Nanobody Design Against a Paraburkholderia Immunity Protein

The target is a contact-dependent growth inhibition system immunity protein from Paraburkholderia.

Target sequence: MNMIYKNLDEFLGAYFHQDWSEDEPTADRIVNKYLSEWPRGDALLALRELEDLLSKNHDETKLRELLDEMGCYYDPSGDAMTCTSWLSNVREKMATRLLE

Starting nanobody, numbered sequentially along the chain: QVQLVESGGGLVQTGGSLRLSCAASGRIHHNYDMGWFRQAPGKEREFVSSIRGRDGSIFYANSVKGRFTISRDNAKNTVYLQMNSLKAEDTAVYYCAAFLIVGRDFPGRILHAYWGQGTQVTVSS

Predicted structure:
């Protein structure tokens, strides 16, 4: 269990479970589903944790390890993205939707 | 691929006891709750008991509190339901589930679940 990123772990582990593509056809739609369903206060905590994670400037190997530990079965390379670029896009979407 | 296999069901007299087991094959992420649901003929499936994956918190339906005890053996990837003081209204097919819920409140809306095939529990007087 990731004690520092508890809310981000919950987000990624719940919504990007091993059969996530049966829920929605794309990772972007999964993020939309989370933002529409999850309590806003908890999602804001996850956003703060994601911002902290990105501020650490981890290389791609470390980011993949962290995503695996959090139970994220989505692999950004399948969509020609790095973990960094994908997570940055997720942060931007979360910030836009949650801080309006 | 995750599969859940229940065992331990059967026929028992009112006041009796049964112990259900649910063995999971495949990897279940620590965020999944594990627990039991039941379905009597002509009724909707209802929650019985669960253990929260993240913190081990235990929940019971009001109808079984004090009579049923849920436990988990992480080394065997198995969850158990000890059912004591059984009543006729406990008669149902009992399903093991590994599931994710929306939010932290319980009972919450199930986001995703793996279900076992079910085991019959019949309580006769």
């Amino acid at each position: 269990m990731n004690m520092i990123y508890k809310n981000l772990d919950e987000f990624l582990g719940a919504y990007f479970h091993q059969d996530w593509s049966e829920d929605e056809p794309t990772a972007d739609r999964i993020v939309n589903k989370y933002l529409s369903e999850w309590p806003r206060g908890d999602a804001l905590l996850a956003l703060r944790e994601l911002e902290d994670l990105l501020s650490k400037n981890h290389d791609e190997t470390k980011l993949r390890e962290l995503l695996d530990e959090m139970g994220c079965y989505y692999d950004p390379s399948g969509d020609a993205m790095t973990c960094t670029s994908w997570l940055s896009n997720v942060r931007e979407k979360m910030a836009t939707r949650l801080l309006e | 691929q995750v599969q859940l296999v229940e065992s331990g069901g059967g026929l028992v007299q009112t006041g009796g006891s049964l112990r259900l087991s649910c063995a999971a094959s495949g990897r279940i992420h620590h965020n999944y709750d594990m627990g039991w649901f039941r379905q009597a003929p002509g009724k909707e499936r209802e929650f019985v008991s669960s253990i929260r994956g993240r913190d081990g918190s235990i929940f019971y339906a009001n109808s079984v509190k004090g009579r049923f005890t849920i436990s988990r053996d992480n080394a065997k990837n198995t969850v158990y339901l000890q059912m004591n003081s059984l009543k006729a209204e406990d008669t149902a097919v009992y399903y093991c589930a590994a599931f994710l819920i929306v939010g932290r409140d319980f009972p919450g809306r199930i986001l995703h679940a793996y279900w076992g095939q079910g085991t019959q529990v019949t309580v006769s007087s």

All structures and outcomes here come from computational predictions of the interface, not from measurements.

1. In CDR1, the binder's Asn31 hydrogen-bonds to the backbone of target Asp9 and rests against Gly13. What does p.Asn31Ser do? Result: Predicted affinity increases, and this mutant becomes the incumbent, the best design so far. Ser31 packs on target Glu10, while binder His29 leaves Gly71 to pack on Asp9 and Gly13 and hydrogen-bond to Asp9. The smaller serine probably makes room for its neighbor.

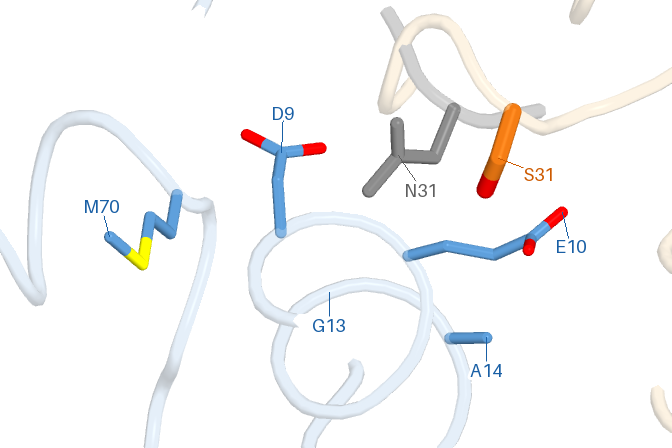
The change p.Asn31Ser near target Asp9, Glu10, Gly13, Ala14 and Met70, with the old side chain gray, the new one orange and target residues blue. In every panel, a dashed line is a polar contact in that particular model; the discussion ignores those that don't recur across predictions.

2. The binder's Leu100, in CDR3, lies against target Ala14. How does p.Leu100Ala fare? Result: It is expected to enhance affinity and is kept. Ala100 only grazes Ala14, but binder Leu111 gains packing there. Removing bulk may let the loop sit closer to the target helix.

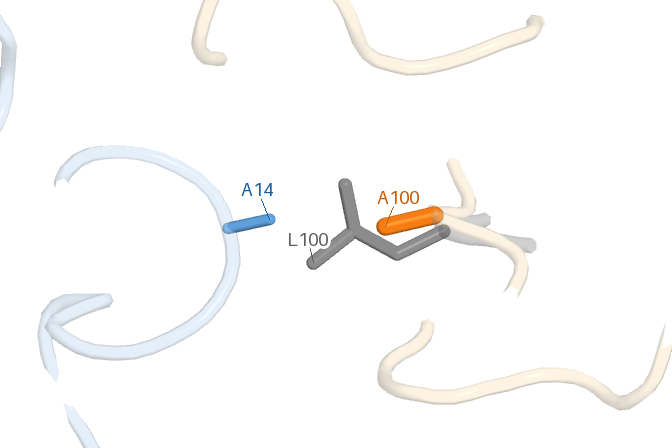
The change p.Leu100Ala beside target Ala14.

3. Binder Tyr32, in CDR1, brushes target Gly13, Ala14 and His17. What happens when p.Tyr32Phe removes its hydroxyl? Result: The predicted effect is negative, so tyrosine stays. Phe32 makes the same light contacts. Elsewhere, binder His29 loses its hydrogen bond to Asp9, but Tyr114 gains one to Asp19 and Val102 packs on Trp38. These mixed shifts offer no clear explanation.

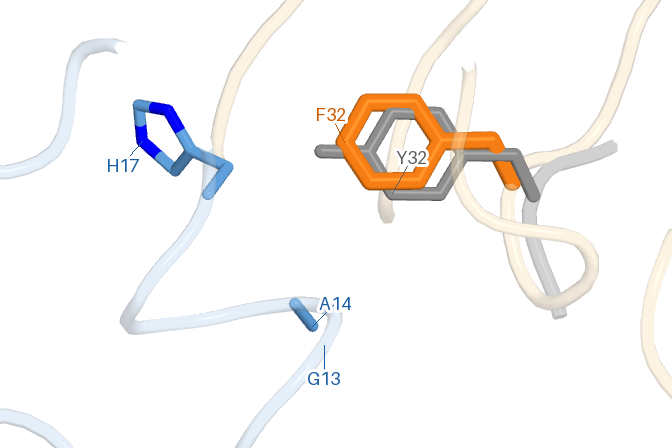
The change p.Tyr32Phe near target Gly13, Ala14 and His17.

4. In CDR3, binder Leu111 packs on target Ala14 and Tyr15. What comes of moving its branch point with p.Leu111Ile? Result: A predicted gain makes this the new incumbent. Ile111 keeps both contacts, binder Val102 now packs on Trp38, and binder His112 hydrogen-bonds to Asp19. Isoleucine's shape seems to suit this nonpolar patch and position the surrounding loop well.

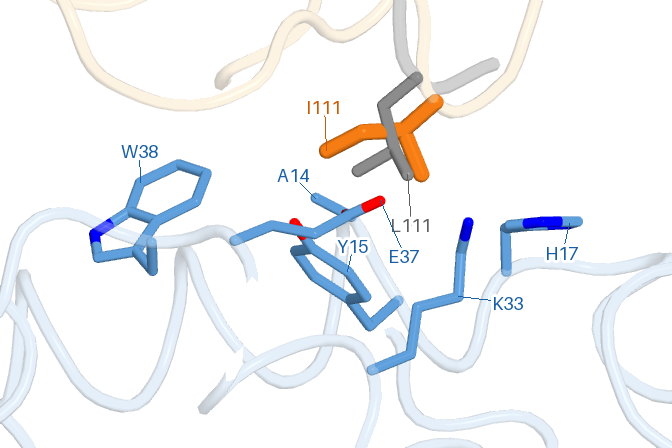
The change p.Leu111Ile among target Ala14, Tyr15, His17, Lys33, Glu37 and Trp38.

5. The binder's His30, in CDR1, touches target Met1 and hydrogen-bonds to Asp9. How does the larger ring of p.His30Tyr compare? Result: Predicted affinity decreases sharply, and histidine is retained. Tyr30 packs on Met1 and Asp9 without the hydrogen bond, and binder Arg104 stops packing on Asp42. The acidic Asp9 probably needs a well-placed donor more than added ring surface.

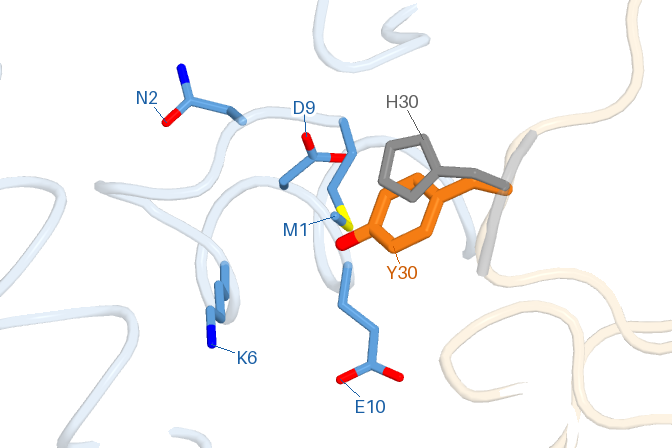
The change p.His30Tyr near target Met1, Asn2, Lys6, Asp9 and Glu10.

6. Binder Ile111 covers target Ala14 and Tyr15. What if p.Ile111Asn makes this position polar? Result: The change is predicted to be very harmful and is dropped. Asn111 still touches Tyr15 and hydrogen-bonds to Lys33 and the Ala14 backbone, but the bonds from binder Gln1 to Gln18 and His112 to Asp19 disappear. Polar groups pay to shed their water, and the new bonds apparently cannot replace the nonpolar fit.

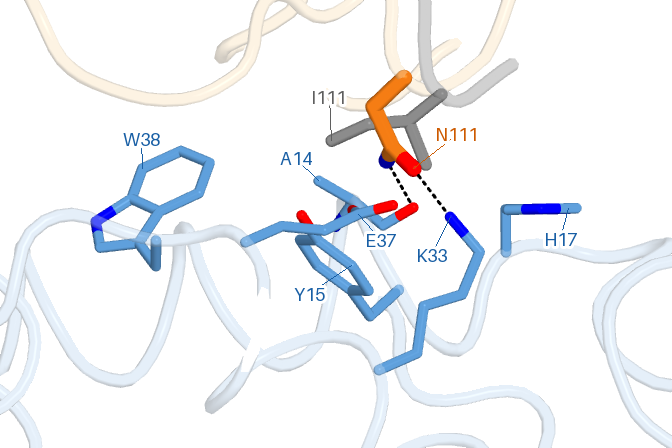
The change p.Ile111Asn among target Ala14, Tyr15, His17, Lys33, Glu37 and Trp38.

7. In CDR3, the binder's Ile101 just reaches target Trp38. Does shortening it with p.Ile101Val matter? Result: Predicted affinity is about the same, and the incumbent stands. Val101 is equally marginal against Trp38, which suggests that the missing methyl group contributed little.

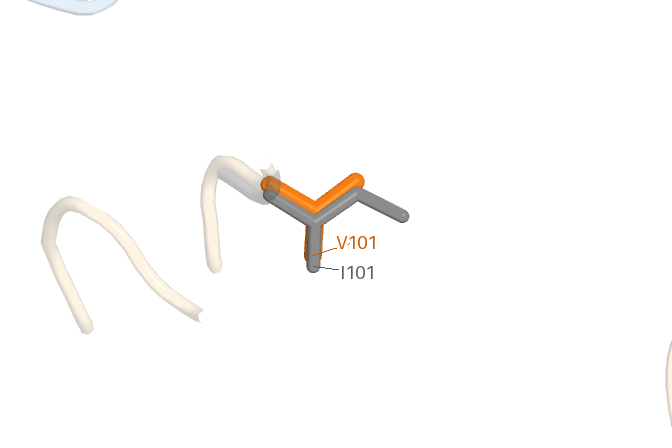
The change p.Ile101Val, with no target residue close enough to be drawn.

8. Binder Phe106, also in CDR3, has no stable contact with the target. What follows from p.Phe106Asn? Result: It is predicted to be harmless, but is not adopted. Asn106 finds no lasting partner either, so this position probably lies outside the interface. Binder Gln1 loses its bond to Gln18 and Arg104 its packing on Asp42, at no evident cost.

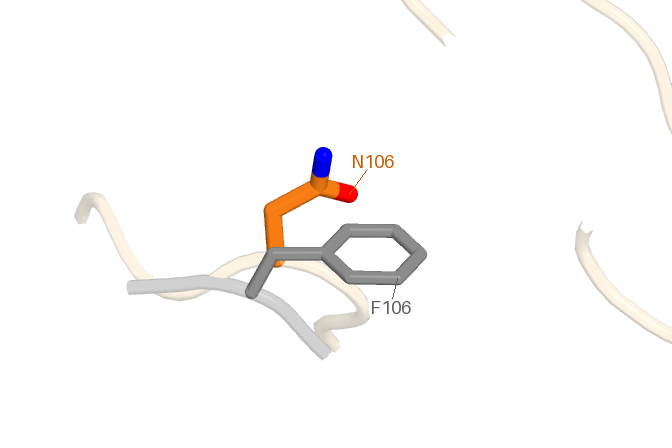
The change p.Phe106Asn, with no target residue close enough to be drawn.

9. Binder Ile101 sits at the fringe of target Trp38. What does the longer, flexible side chain of p.Ile101Met bring? Result: The predicted effect is neutral, so isoleucine remains. Met101 also only skims Trp38, and binder Gln1 loses its bond to Gln18. With three nonpolar residues performing alike, exact shape seems unimportant here.

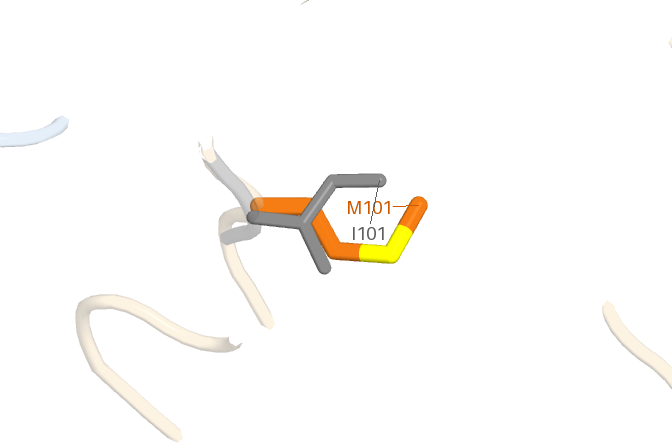
The change p.Ile101Met, with no target residue close enough to be drawn.

10. How do target Ala14 and Tyr15, the partners of binder Ile111, respond to p.Ile111Trp? Result: There is a large predicted loss, and the mutant is set aside. The model cannot place it with confidence, so its contacts are uncertain. The double ring may simply be too big for the space.

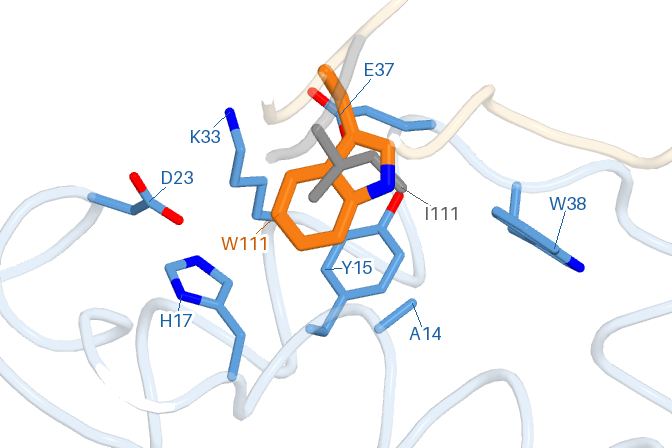
The change p.Ile111Trp among target Ala14, Tyr15, His17, Asp23, Lys33, Glu37 and Trp38.

11. In CDR1, binder His29 packs on target Asp9 and Gly13 and hydrogen-bonds to Asp9 and the Met70 backbone. What is the effect of p.His29Phe? Result: It is expected to reduce affinity greatly and is not kept. Phe29 packs on Asp9, Gly13 and Gly71, but its ring can form neither hydrogen bond, the likely source of the penalty. Binder His112 also loses its bond to Asp19, and new contacts from Arg54 and Ile111 do not compensate.

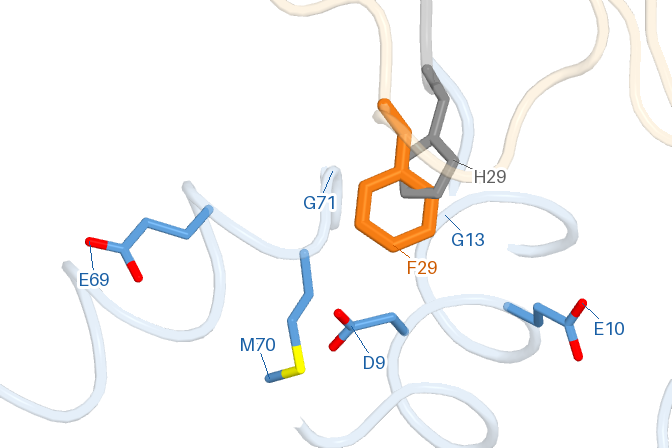
The change p.His29Phe near target Asp9, Glu10, Gly13, Glu69, Met70 and Gly71.

12. The binder's Val102, in CDR3, leans on target Glu37 and Trp38. How does p.Val102Pro play out? Result: The predicted effect is strongly negative, so valine stays. Pro102 keeps both contacts, yet binder Arg104 loses its hydrogen bond to Asn7 and its salt bridge to Glu10. Proline restricts the backbone and may thereby pull that arginine out of position.

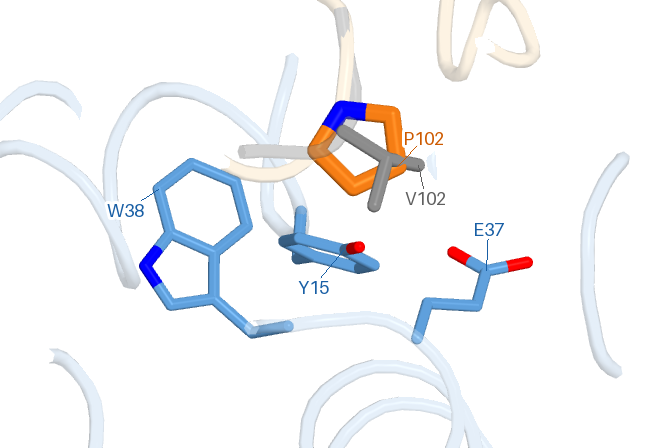
The change p.Val102Pro near target Tyr15, Glu37 and Trp38.

13. What happens if p.Ile111Tyr puts a phenol ring where binder Ile111 meets target Ala14 and Tyr15? Result: Predicted affinity decreases steeply, and the incumbent holds. Tyr111 keeps both contacts, adds packing on Lys33 and hydrogen-bonds to Asp23, while binder His112 loses its bond to Asp19. The ring probably disturbs the loop's fit, so extra contacts need not mean a better design.

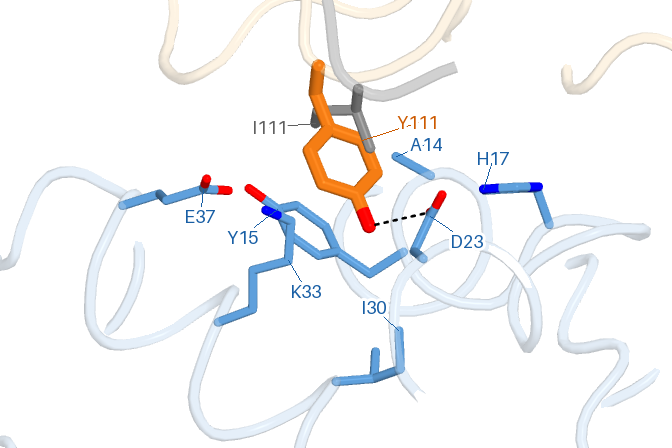
The change p.Ile111Tyr among target Ala14, Tyr15, His17, Asp23, Ile30, Lys33 and Glu37.

14. In CDR3, binder Arg109 forms a salt bridge with target Glu37. How does p.Arg109Tyr compare? Result: The change is predicted to be harmful, and arginine is retained. Tyr109 packs on Glu37 but cannot pair with its charge, which likely explains the difference.

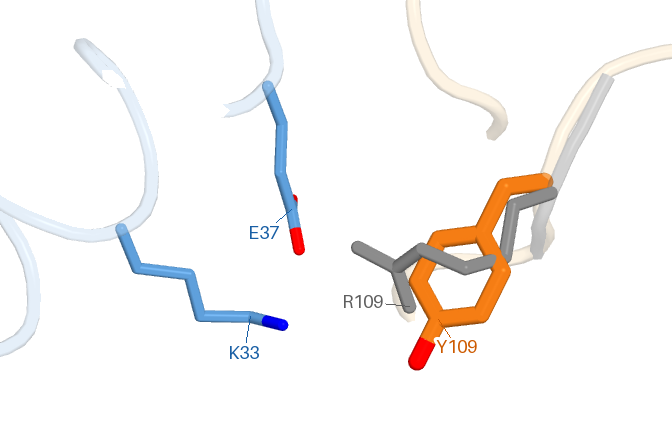
The change p.Arg109Tyr near target Lys33 and Glu37.

15. Binder Ile111 spans target Ala14 and Tyr15. What does p.Ile111Val do, keeping the branching with one carbon fewer? Result: It brings a predicted loss and is not carried forward. Val111 packs only on Tyr15, and binder His112 loses its bond to Asp19. Valine appears too short to fill the site.

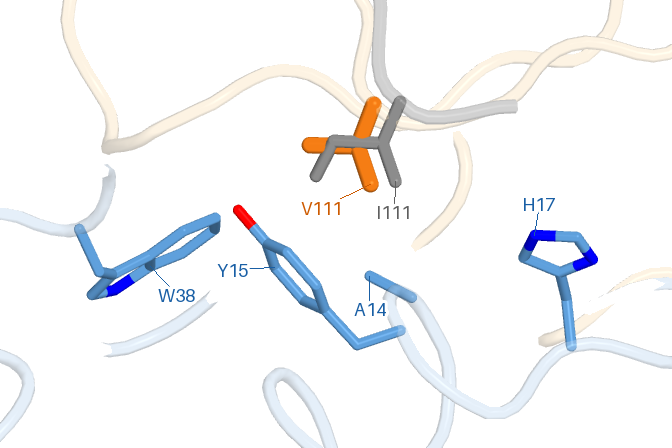
The change p.Ile111Val near target Ala14, Tyr15, His17 and Trp38.

16. The binder's Tyr114, in CDR3, now only brushes target Gln18. What comes of p.Tyr114Asn? Result: Predicted affinity decreases, so tyrosine remains. Asn114 has no persistent target contact, and binder Gln1 loses its bond to Gln18. That bond also vanished in neutral mutants, so the contacts leave this result largely unexplained.

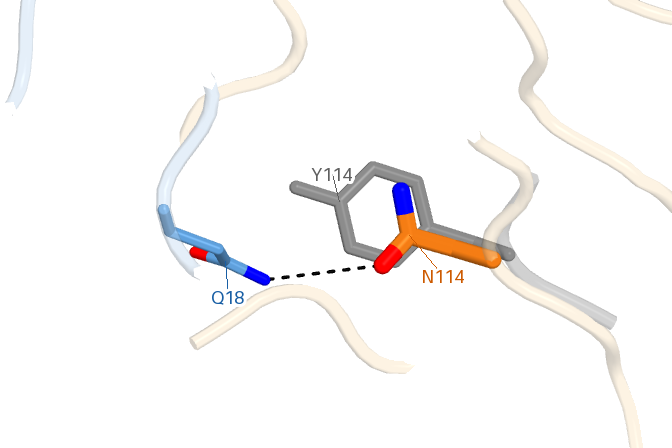
The change p.Tyr114Asn beside target Gln18.

The best design carries p.Asn31Ser, p.Leu100Ala and p.Leu111Ile. Its predicted affinity is much higher than the starting nanobody's, and its modelled interface is moderately confident.

Final sequence: QVQLVESGGGLVQTGGSLRLSCAASGRIHHSYDMGWFRQAPGKEREFVSSIRGRDGSIFYANSVKGRFTISRDNAKNTVYLQMNSLKAEDTAVYYCAAFAIVGRDFPGRIIHAYWGQGTQVTVSS

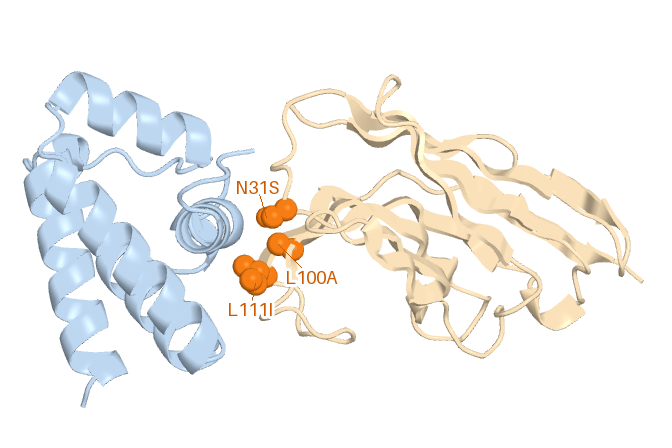
The final complex, with the target pale blue, the binder pale orange and side chains that differ from the start as orange spheres.

What does this target want from a binder? The predictions favor hydrogen-bonding histidines at binder positions 29 and 30, facing target Asp9, and small residues at 31 and 100. Position 111 needs a medium-sized aliphatic side chain against target Ala14 and Tyr15, with isoleucine the best of those tried, and Val102 suits Glu37 and Trp38. Positive charge complements the acidic surface: binder Arg109 pairs with Glu37, while the untested Arg54 and Arg104 pair with Glu10, and Arg104 also with Asp42. Binder His112, also untested, contacts His17 and Asp19.

The predictions further favor keeping the binder's Tyr32 and Tyr114, whereas positions 101 and 106 tolerate the changes tried. They argue against proline at 102, against asparagine, valine or large rings at 111, and against trading the polar interactions at 29, 30 or 109 for aromatic packing.